Designing an antibody against a large polyvalent protein associated domain-containing protein

The target is a large polyvalent protein associated domain-containing protein: MWKNLKIENVGAIERCVAEFQIWAHNILPYGKMKIKIYESQEGKFYGYTDIRIIRKFDDSPEGAVGHGKTIEEALMDTVNHFMQIANEDYPAYEYPNGLPEEKIVYSDYSDF

The starting antibody Fv, numbered sequentially along its heavy (H:) and light (L:) chains: VH: EVKLQESGPSLVKPSQTLSLTCSVTGDSITSESWSWIRQFPGNRLEYMGFVHPGGGAAYNPSLKSRISITRDTSKNQYYLDLNSVTTEDTAVYYCANRRGDYWGQGTTVTVSS VL: DIELTQSPATLSVTPGNSVSISCRASQSLSVGGFTNFLFWYQQKSHESPRLLIKYASMLASGIPSRFSGSGSGTDFTLSINSVETEDLAVYFCQQSLKRLRTFGGGTKLEIK

Here is the predicted structure of the unmutated complex.
Amino acid sequence: MWKNLKIENVGAIERCVAEFQIWAHNILPYGKMKIKIYESQEGKFYGYTDIRIIRKFDDSPEGAVGHGKTIEEALMDTVNHFMQIANEDYPAYEYPNGLPEEKIVYSDYSDF
Amino acid sequence: EVKLQESGPSLVKPSQTLSLTCSVTGDSITSESWSWIRQFPGNRLEYMGFVHPGGGAAYNPSLKSRISITRDTSKNQYYLDLNSVTTEDTAVYYCANRRGDYWGQGTTVTVSS
Amino acid sequence: DIELTQSPATLSVTPGNSVSISCRASQSLSVGGFTNFLFWYQQKSHESPRLLIKYASMLASGIPSRFSGSGSGTDFTLSINSVETEDLAVYFCQQSLKRLRTFGGGTKLEIK
Repeated sequence: MWKNLKIENVGAIERCVAEFQIWAHNILPYGKMKIKIYESQEGKFYGYTDIRIIRKFDDSPEGAVGHGKTIEEALMDTVNHFMQIANEDYPAYEYPNGLPEEKIVYSDYSDF
Repeated sequence: EVKLQESGPSLVKPSQTLSLTCSVTGDSITSESWSWIRQFPGNRLEYMGFVHPGGGAAYNPSLKSRISITRDTSKNQYYLDLNSVTTEDTAVYYCANRRGDYWGQGTTVTVSS
Repeated sequence: DIELTQSPATLSVTPGNSVSISCRASQSLSVGGFTNFLFWYQQKSHESPRLLIKYASMLASGIPSRFSGSGSGTDFTLSINSVETEDLAVYFCQQSLKRLRTFGGGTKLEIK
């Protein structure tokens, strides 16, 4: 069982167990983002978005991260975290057409 | 498992700078945002500010002239400096990740002559 | 700043009965009609706050299912079904809609 592997000089192993396409046309300039869900050796699930949002206070990109006891919990947590970051800097009352194109960065496939 | 631990003085004199350290284990401090929150006598909680993964910080406007939150990525620690303290700064100080999943145990700081 | 008003300030309950705690926000915490940026924390004597509920209704990791959250917009409720003696604590709501997070004043749950 991969969860019990202990390999010298390896600190952790995580398995990608799901990838989701999330369609949100009113928020995302290209209509969608991807979320990958990983399972840790301890059986906890982590989600990561392929989109990062350029933060207003330092112009640095920040991606969303979620976690949960199931794939679905981790997915929901990741989506909620993404919405929180987006709303902090680009709330709908100031950005009725969603996130500005220039304020998002998509991860390179080699980074995701 | 992510763990946070506050350290620093328990007694600070008025007009001095309160300096606290949060030591983080189980995750890199560059992976998310990290906060300082304090709790006054009588249970009121106040969000003080946070440091961002990119190294920048944002602060509660009521503290902005007196507060600094910094980090040292090589030690996996982040810091609170609060200048010109008064007895009104007496509180329990917590470090926590910004999402609120992980909190330190808190450190009591008394500002007294 | 977003003000959060909790009620009641103090609540006494016999173990096995259920309780509800209210949190009202000075402005809507809802984004997109779905996500509500309202969180609930439990704080036992001499302990740090413990996250109970995320995004108004999502149970945090490790939290018993007798805890639940509901509400949207400006009105939110934390419910504890069949209260246990270990639930003696102060309960806080917290908004994370704005970069400056704010907390409610707390509700003390006493066990009788």

All structures here are computed, so every effect on binding is a prediction rather than a measurement.

What does H:S33→R + H:F50→M + L:T35→E + L:S61→T do? On the target, whose residues carry no prefix, H:S33 grazes E62, H:F50 rests against F57, L:T35 hydrogen-bonds to N80, and L:S61 brushes K69.

Prediction: The variant comes out far behind the starting design, which remains the current lead. It has no reliable bound pose, so contacts cannot explain the loss.

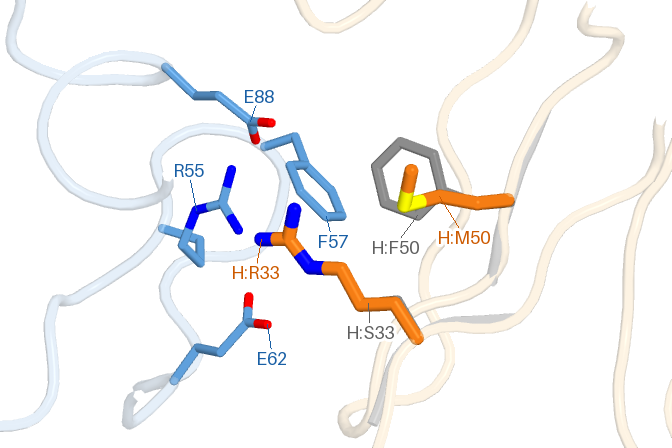
H:S33→R and H:F50→M are overlaid on the earlier pose near F57 and E62, with old side chains gray, new ones orange and target residues blue. The close-ups each come from a single predicted structure, whose polar contacts are dashed; a bond that most other predictions lack is treated as absent in the text.

How does H:H52→S fare? The histidine lies against F57, D58 and S60 and hydrogen-bonds to D58.

Prediction: Serine comes out ahead and joins the current lead. It keeps the F57 contact and the D58 hydrogen bond, suggesting that a small polar group does the useful work with less crowding.

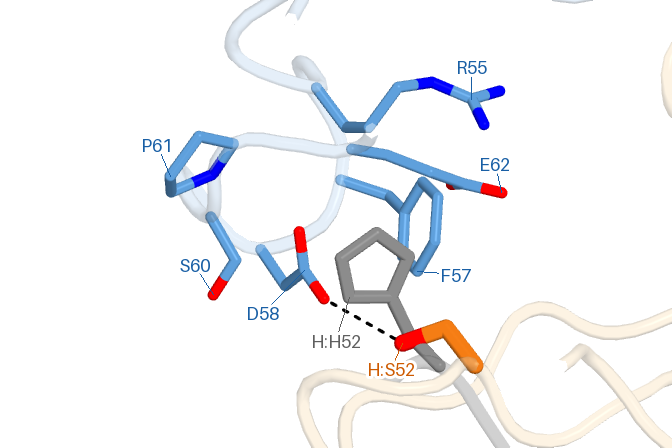
H:H52→S is shown beside F57, D58 and S60.

What about H:S33→R alone, replacing the serine that grazes E62?

Prediction: This variant falls behind. Arginine meets F57 and forms salt bridges with D58 and E62, but also approaches the positive R55. Elsewhere, L:Y55 gains a hydrogen bond to the H81 backbone while L:T35 loses its bond to N80. Repulsion and the cost of burying charge may outweigh the gains.

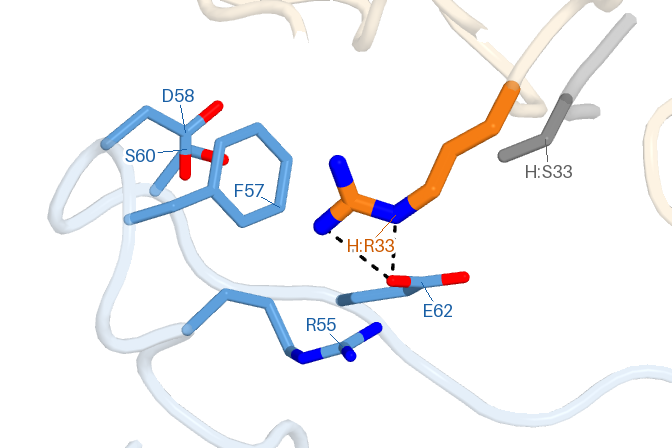
H:S33→R appears with R55, F57, D58 and E62.

Where does H:S52→M + L:F37→R + L:M58→Y + L:S96→K land? H:S52 engages F57 and D58, L:F37 covers M83 and Q84, L:M58 skims E73 and N80, and L:S96 hydrogen-bonds to Q84.

Prediction: It lands far behind, without a dependable pose. Long charged side chains may fit poorly around M83 and Q84, though no single mutation can be blamed.

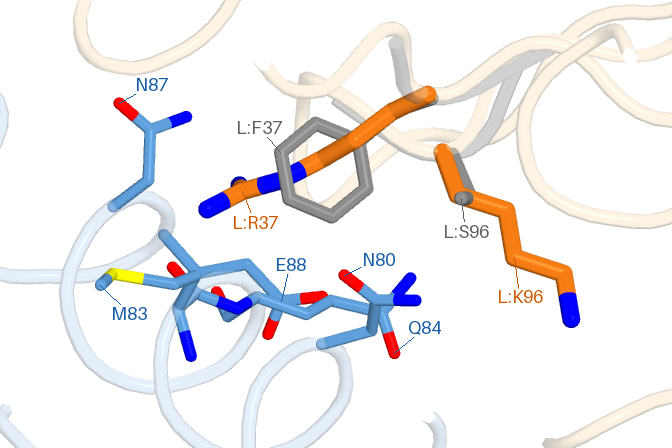
L:F37→R and L:S96→K are overlaid on the earlier pose near M83 and Q84.

What happens with L:R99→G? This arginine leans on F57 and forms a salt bridge with D89.

Prediction: Glycine comes out far behind. Both interactions vanish, leaving a faint touch on E88. The position probably needs a side chain that can reach the target, and glycine may also loosen the loop.

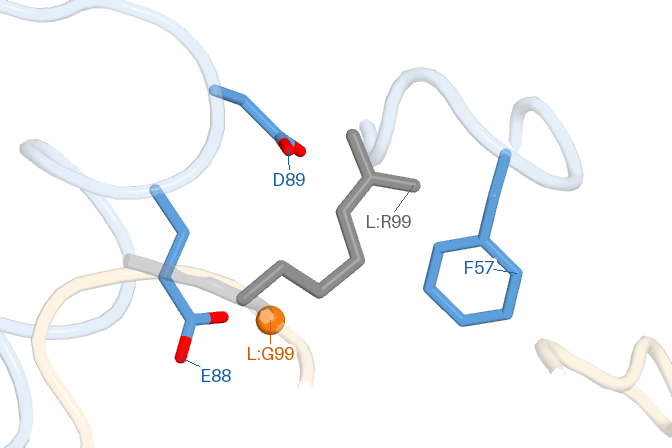
L:R99→G is drawn with F57, E88 and D89.

How does H:G54→K + H:D101→S + L:L97→V + L:R99→L compare? H:G54 brushes D58 and S60, H:D101 grazes H67, the L:L97 backbone hydrogen-bonds to N87, and L:R99 contacts F57 and D89.

Prediction: It comes out about level and is not kept. H:K54 meets S60, H:S101 has no lasting contact, and L:V97 retains the backbone bond. L:L99 holds F57 without the salt bridge, so nonpolar contact may partly substitute for charge, or the other mutations may compensate.

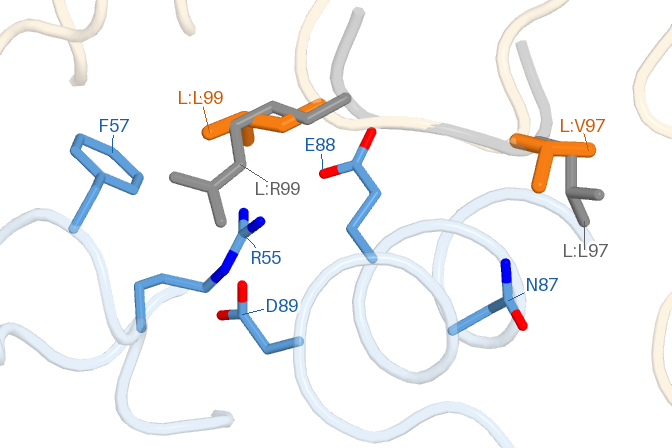
L:R99→L and L:L97→V are shown near F57, N87 and D89.

What comes of H:D101→E + L:G32→L + L:L97→F + L:R99→K? L:G32 has no lasting contact, while the other three still meet H67, N87, and F57 and D89, respectively.

Prediction: The combination moves ahead and becomes the current lead. The longer H:E101 hydrogen-bonds to H67, L:L32 reaches I27, and L:F97 adds packing against N87. L:K99 lies against E88 and keeps the D89 salt bridge. Extra reach and nonpolar contact plausibly help, but the credit belongs to the set.

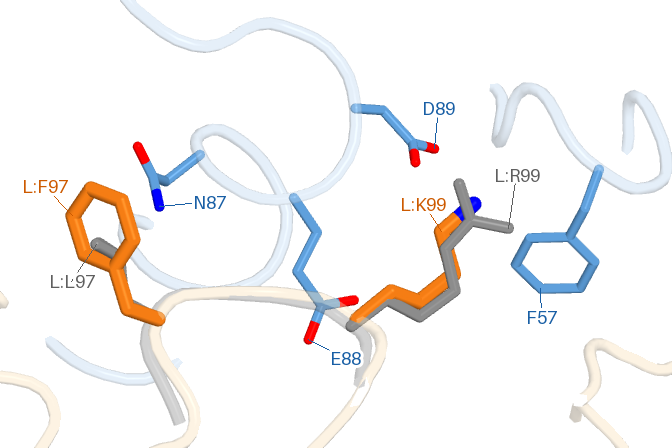
L:R99→K and L:L97→F appear beside N87, E88 and D89.

What is the effect of H:G56→L + L:L32→G? The heavy-chain glycine skims F57 and D58, and the light-chain leucine sits against I27.

Prediction: The pair drops far behind. H:L56 presses on F57 and D58, but the I27 contact disappears, as does packing of H:P53 on E62 and H:E101 on H67. Losing the hydrophobic contact, displacing the heavy-chain loops, or both could be responsible.

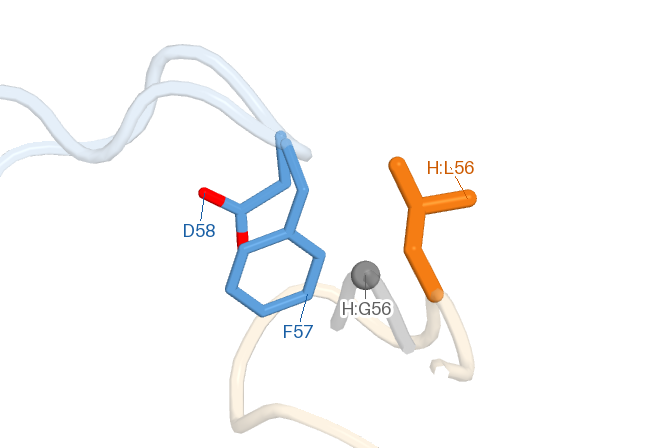
H:G56→L is shown with F57 and D58.

Does H:E32→Q change anything? The glutamate has no persistent partner on the target.

Prediction: The variant finishes roughly even, and the current lead stays. Glutamine finds no partner either, so this charge seems to matter little.

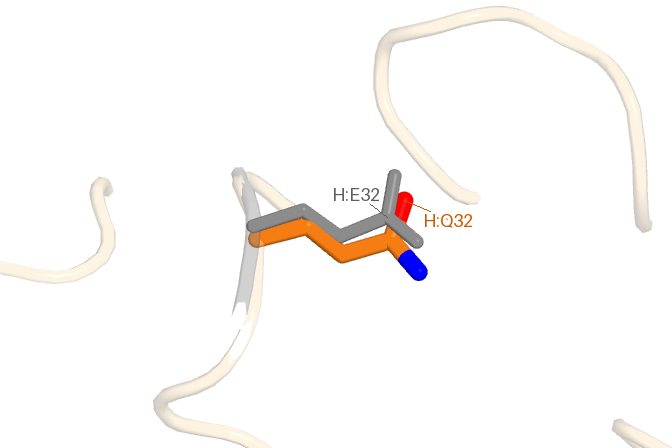
H:E32→Q is shown with no target residue close enough to draw.

How about H:S52→N + H:A57→T + L:F37→L + L:Y55→Q? H:S52 contacts F57 and D58, H:A57 brushes F57, L:F37 covers M83 and Q84, and L:Y55 rests on N80.

Prediction: This set ends up far behind, and its pose is too uncertain to read. Removing two aromatic rings from the target's helix is one possible cause.

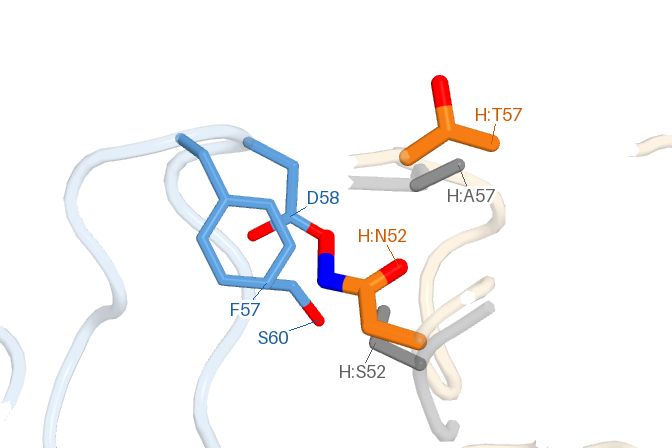
H:S52→N and H:A57→T are drawn near F57, D58 and S60.

What does H:A58→V do, at an alanine with no consistent target contact?

Prediction: Valine comes out ahead and is carried forward. Its branched side chain reaches F57, probably enclosing that hydrophobic ring more fully. L:K99 also gains contact with F57 and a hydrogen bond to the E88 backbone, while L:F37 picks up N87.

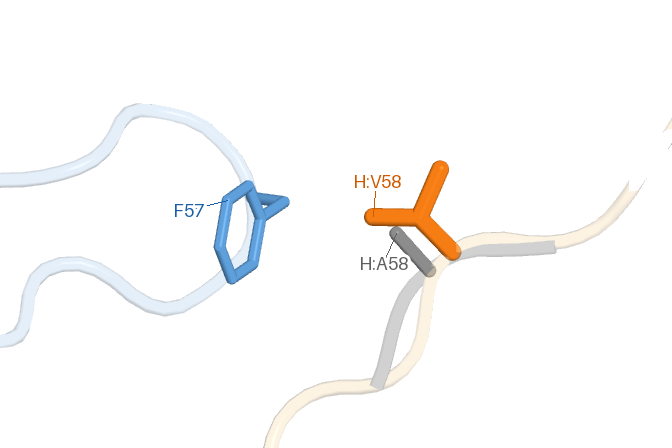
H:A58→V appears next to F57.

Where does L:V31→Y + L:S96→G finish? The valine touches N87, and the serine hydrogen-bonds to Q84 through its backbone.

Prediction: It finishes ahead and takes over as the current lead. L:Y31 spans I27, M83 and N87, L:G96 preserves the backbone bond, and L:Y55 gains a hydrogen bond to Q84. The ring's broader coverage is a plausible benefit, although neither mutation is tested alone.

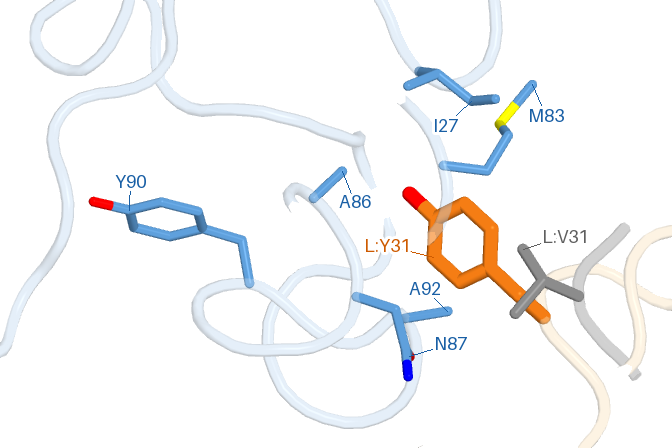
L:V31→Y is shown among I27, M83 and N87.

What follows from L:L32→K + L:K99→Y? The leucine now contacts I27 and A92. The lysine touches F57 and E88, hydrogen-bonds to the E88 backbone and pairs with D89.

Prediction: The variant falls far behind, with no trustworthy pose. It puts charge at a hydrophobic patch and removes charge beside an acidic one, and either could be costly.

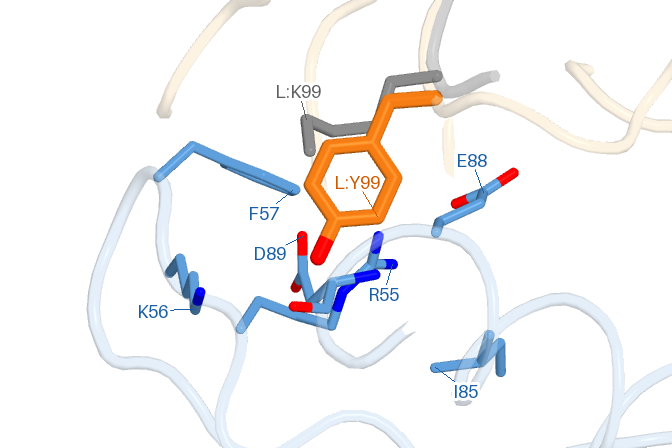
L:K99→Y is overlaid on the earlier pose near F57, E88 and D89.

How does L:F37→Q + L:K54→Y turn out? The phenylalanine lies across M83, Q84 and N87, and the framework lysine forms a salt bridge with D77.

Prediction: These mutations leave the design far behind. L:Q37 hydrogen-bonds to Q84 but gives up M83 and N87, while L:Y54 touches D77 without pairing charges. Hydrogen bonds from H:R99, L:T35 and L:Y55 also go, suggesting that the disruption spreads across the interface.

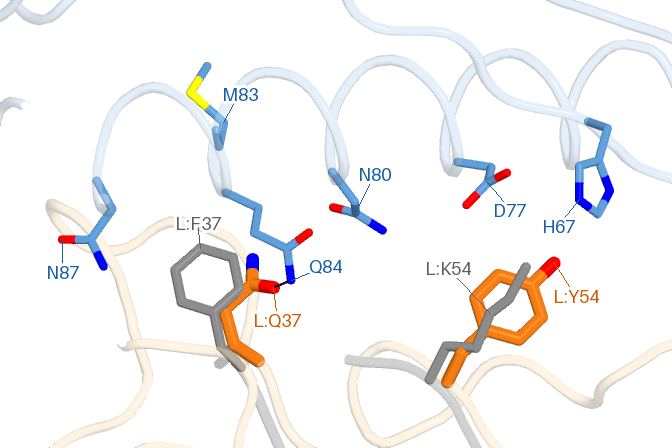
L:F37→Q and L:K54→Y appear with D77, M83, Q84 and N87.

What about H:S52→R + L:Y55→F? The serine touches F57 and hydrogen-bonds to D58. The tyrosine rests on N80 and hydrogen-bonds to Q84 and the H81 backbone.

Prediction: This pair comes out far behind. H:R52 keeps F57 but loses the D58 bond and sits near R55, while H:F50, H:P53 and H:G56 lose contacts. L:F55 lies against N80 and H81 with no hydroxyl for hydrogen bonding. Crowding, repulsion and the missing bonds may all contribute.

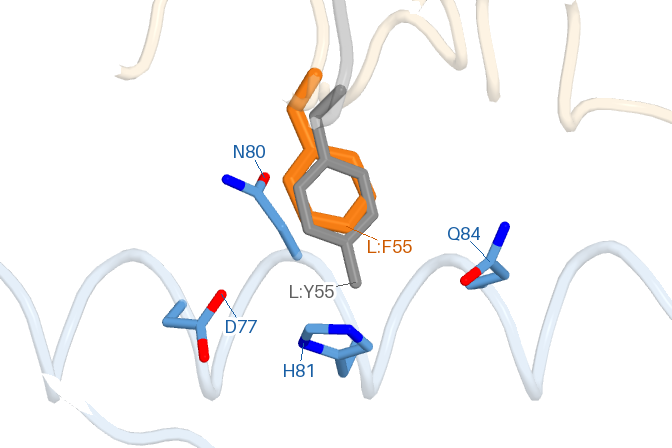
L:Y55→F is shown beside N80, H81 and Q84.

The best design overall carries H:H52→S + H:A58→V + H:D101→E + L:V31→Y + L:G32→L + L:S96→G + L:L97→F + L:R99→K. It comes out far ahead of the start in the prediction, with a confidently modeled interface.

Its sequence: VH: EVKLQESGPSLVKPSQTLSLTCSVTGDSITSESWSWIRQFPGNRLEYMGFVSPGGGAVYNPSLKSRISITRDTSKNQYYLDLNSVTTEDTAVYYCANRRGEYWGQGTTVTVSS VL: DIELTQSPATLSVTPGNSVSISCRASQSLSYLGFTNFLFWYQQKSHESPRLLIKYASMLASGIPSRFSGSGSGTDFTLSINSVETEDLAVYFCQQGFKKLRTFGGGTKLEIK

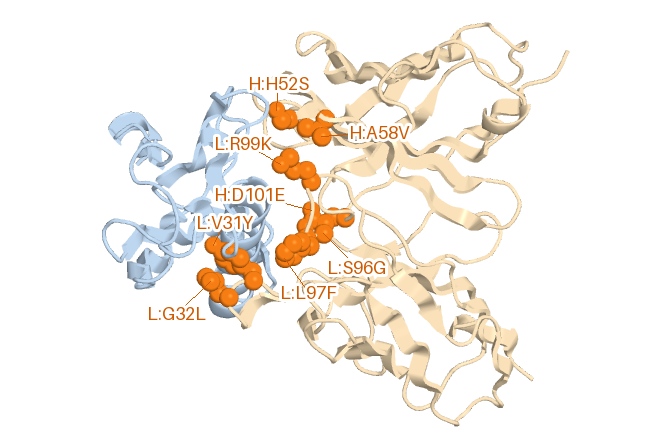
The final complex shows the target in pale blue and the antibody in pale orange, with side chains that differ from the start as orange spheres.

Around the target's F57 and D58, the predictions favor nonpolar side chains from H:F50 and H:V58 against the ring, and a small hydrogen-bonding residue, H:S52, beside the acid. Across I27, M83 and N87, they favor aromatic or hydrophobic coverage from L:Y31, L:L32, L:F37 and L:F97, although that evidence comes from combined mutations.

Polar partners complete the modeled interface. L:T35 hydrogen-bonds to N80, L:Y55 to H81 and Q84, and H:E101 to H67. Positive side chains meet the target's acids: H:R99 and L:K54 at D77, H:R98 and L:R101 at E88, and L:K99 at D89.

The predictions argue most directly against arginine in place of H:S33, near R55, and glycine at light-chain position 99. More tentatively, they discourage enlarging H:S52 or H:G56, replacing L:L32 or L:F37, and giving up the L:K54 charge or the L:Y55 hydroxyl.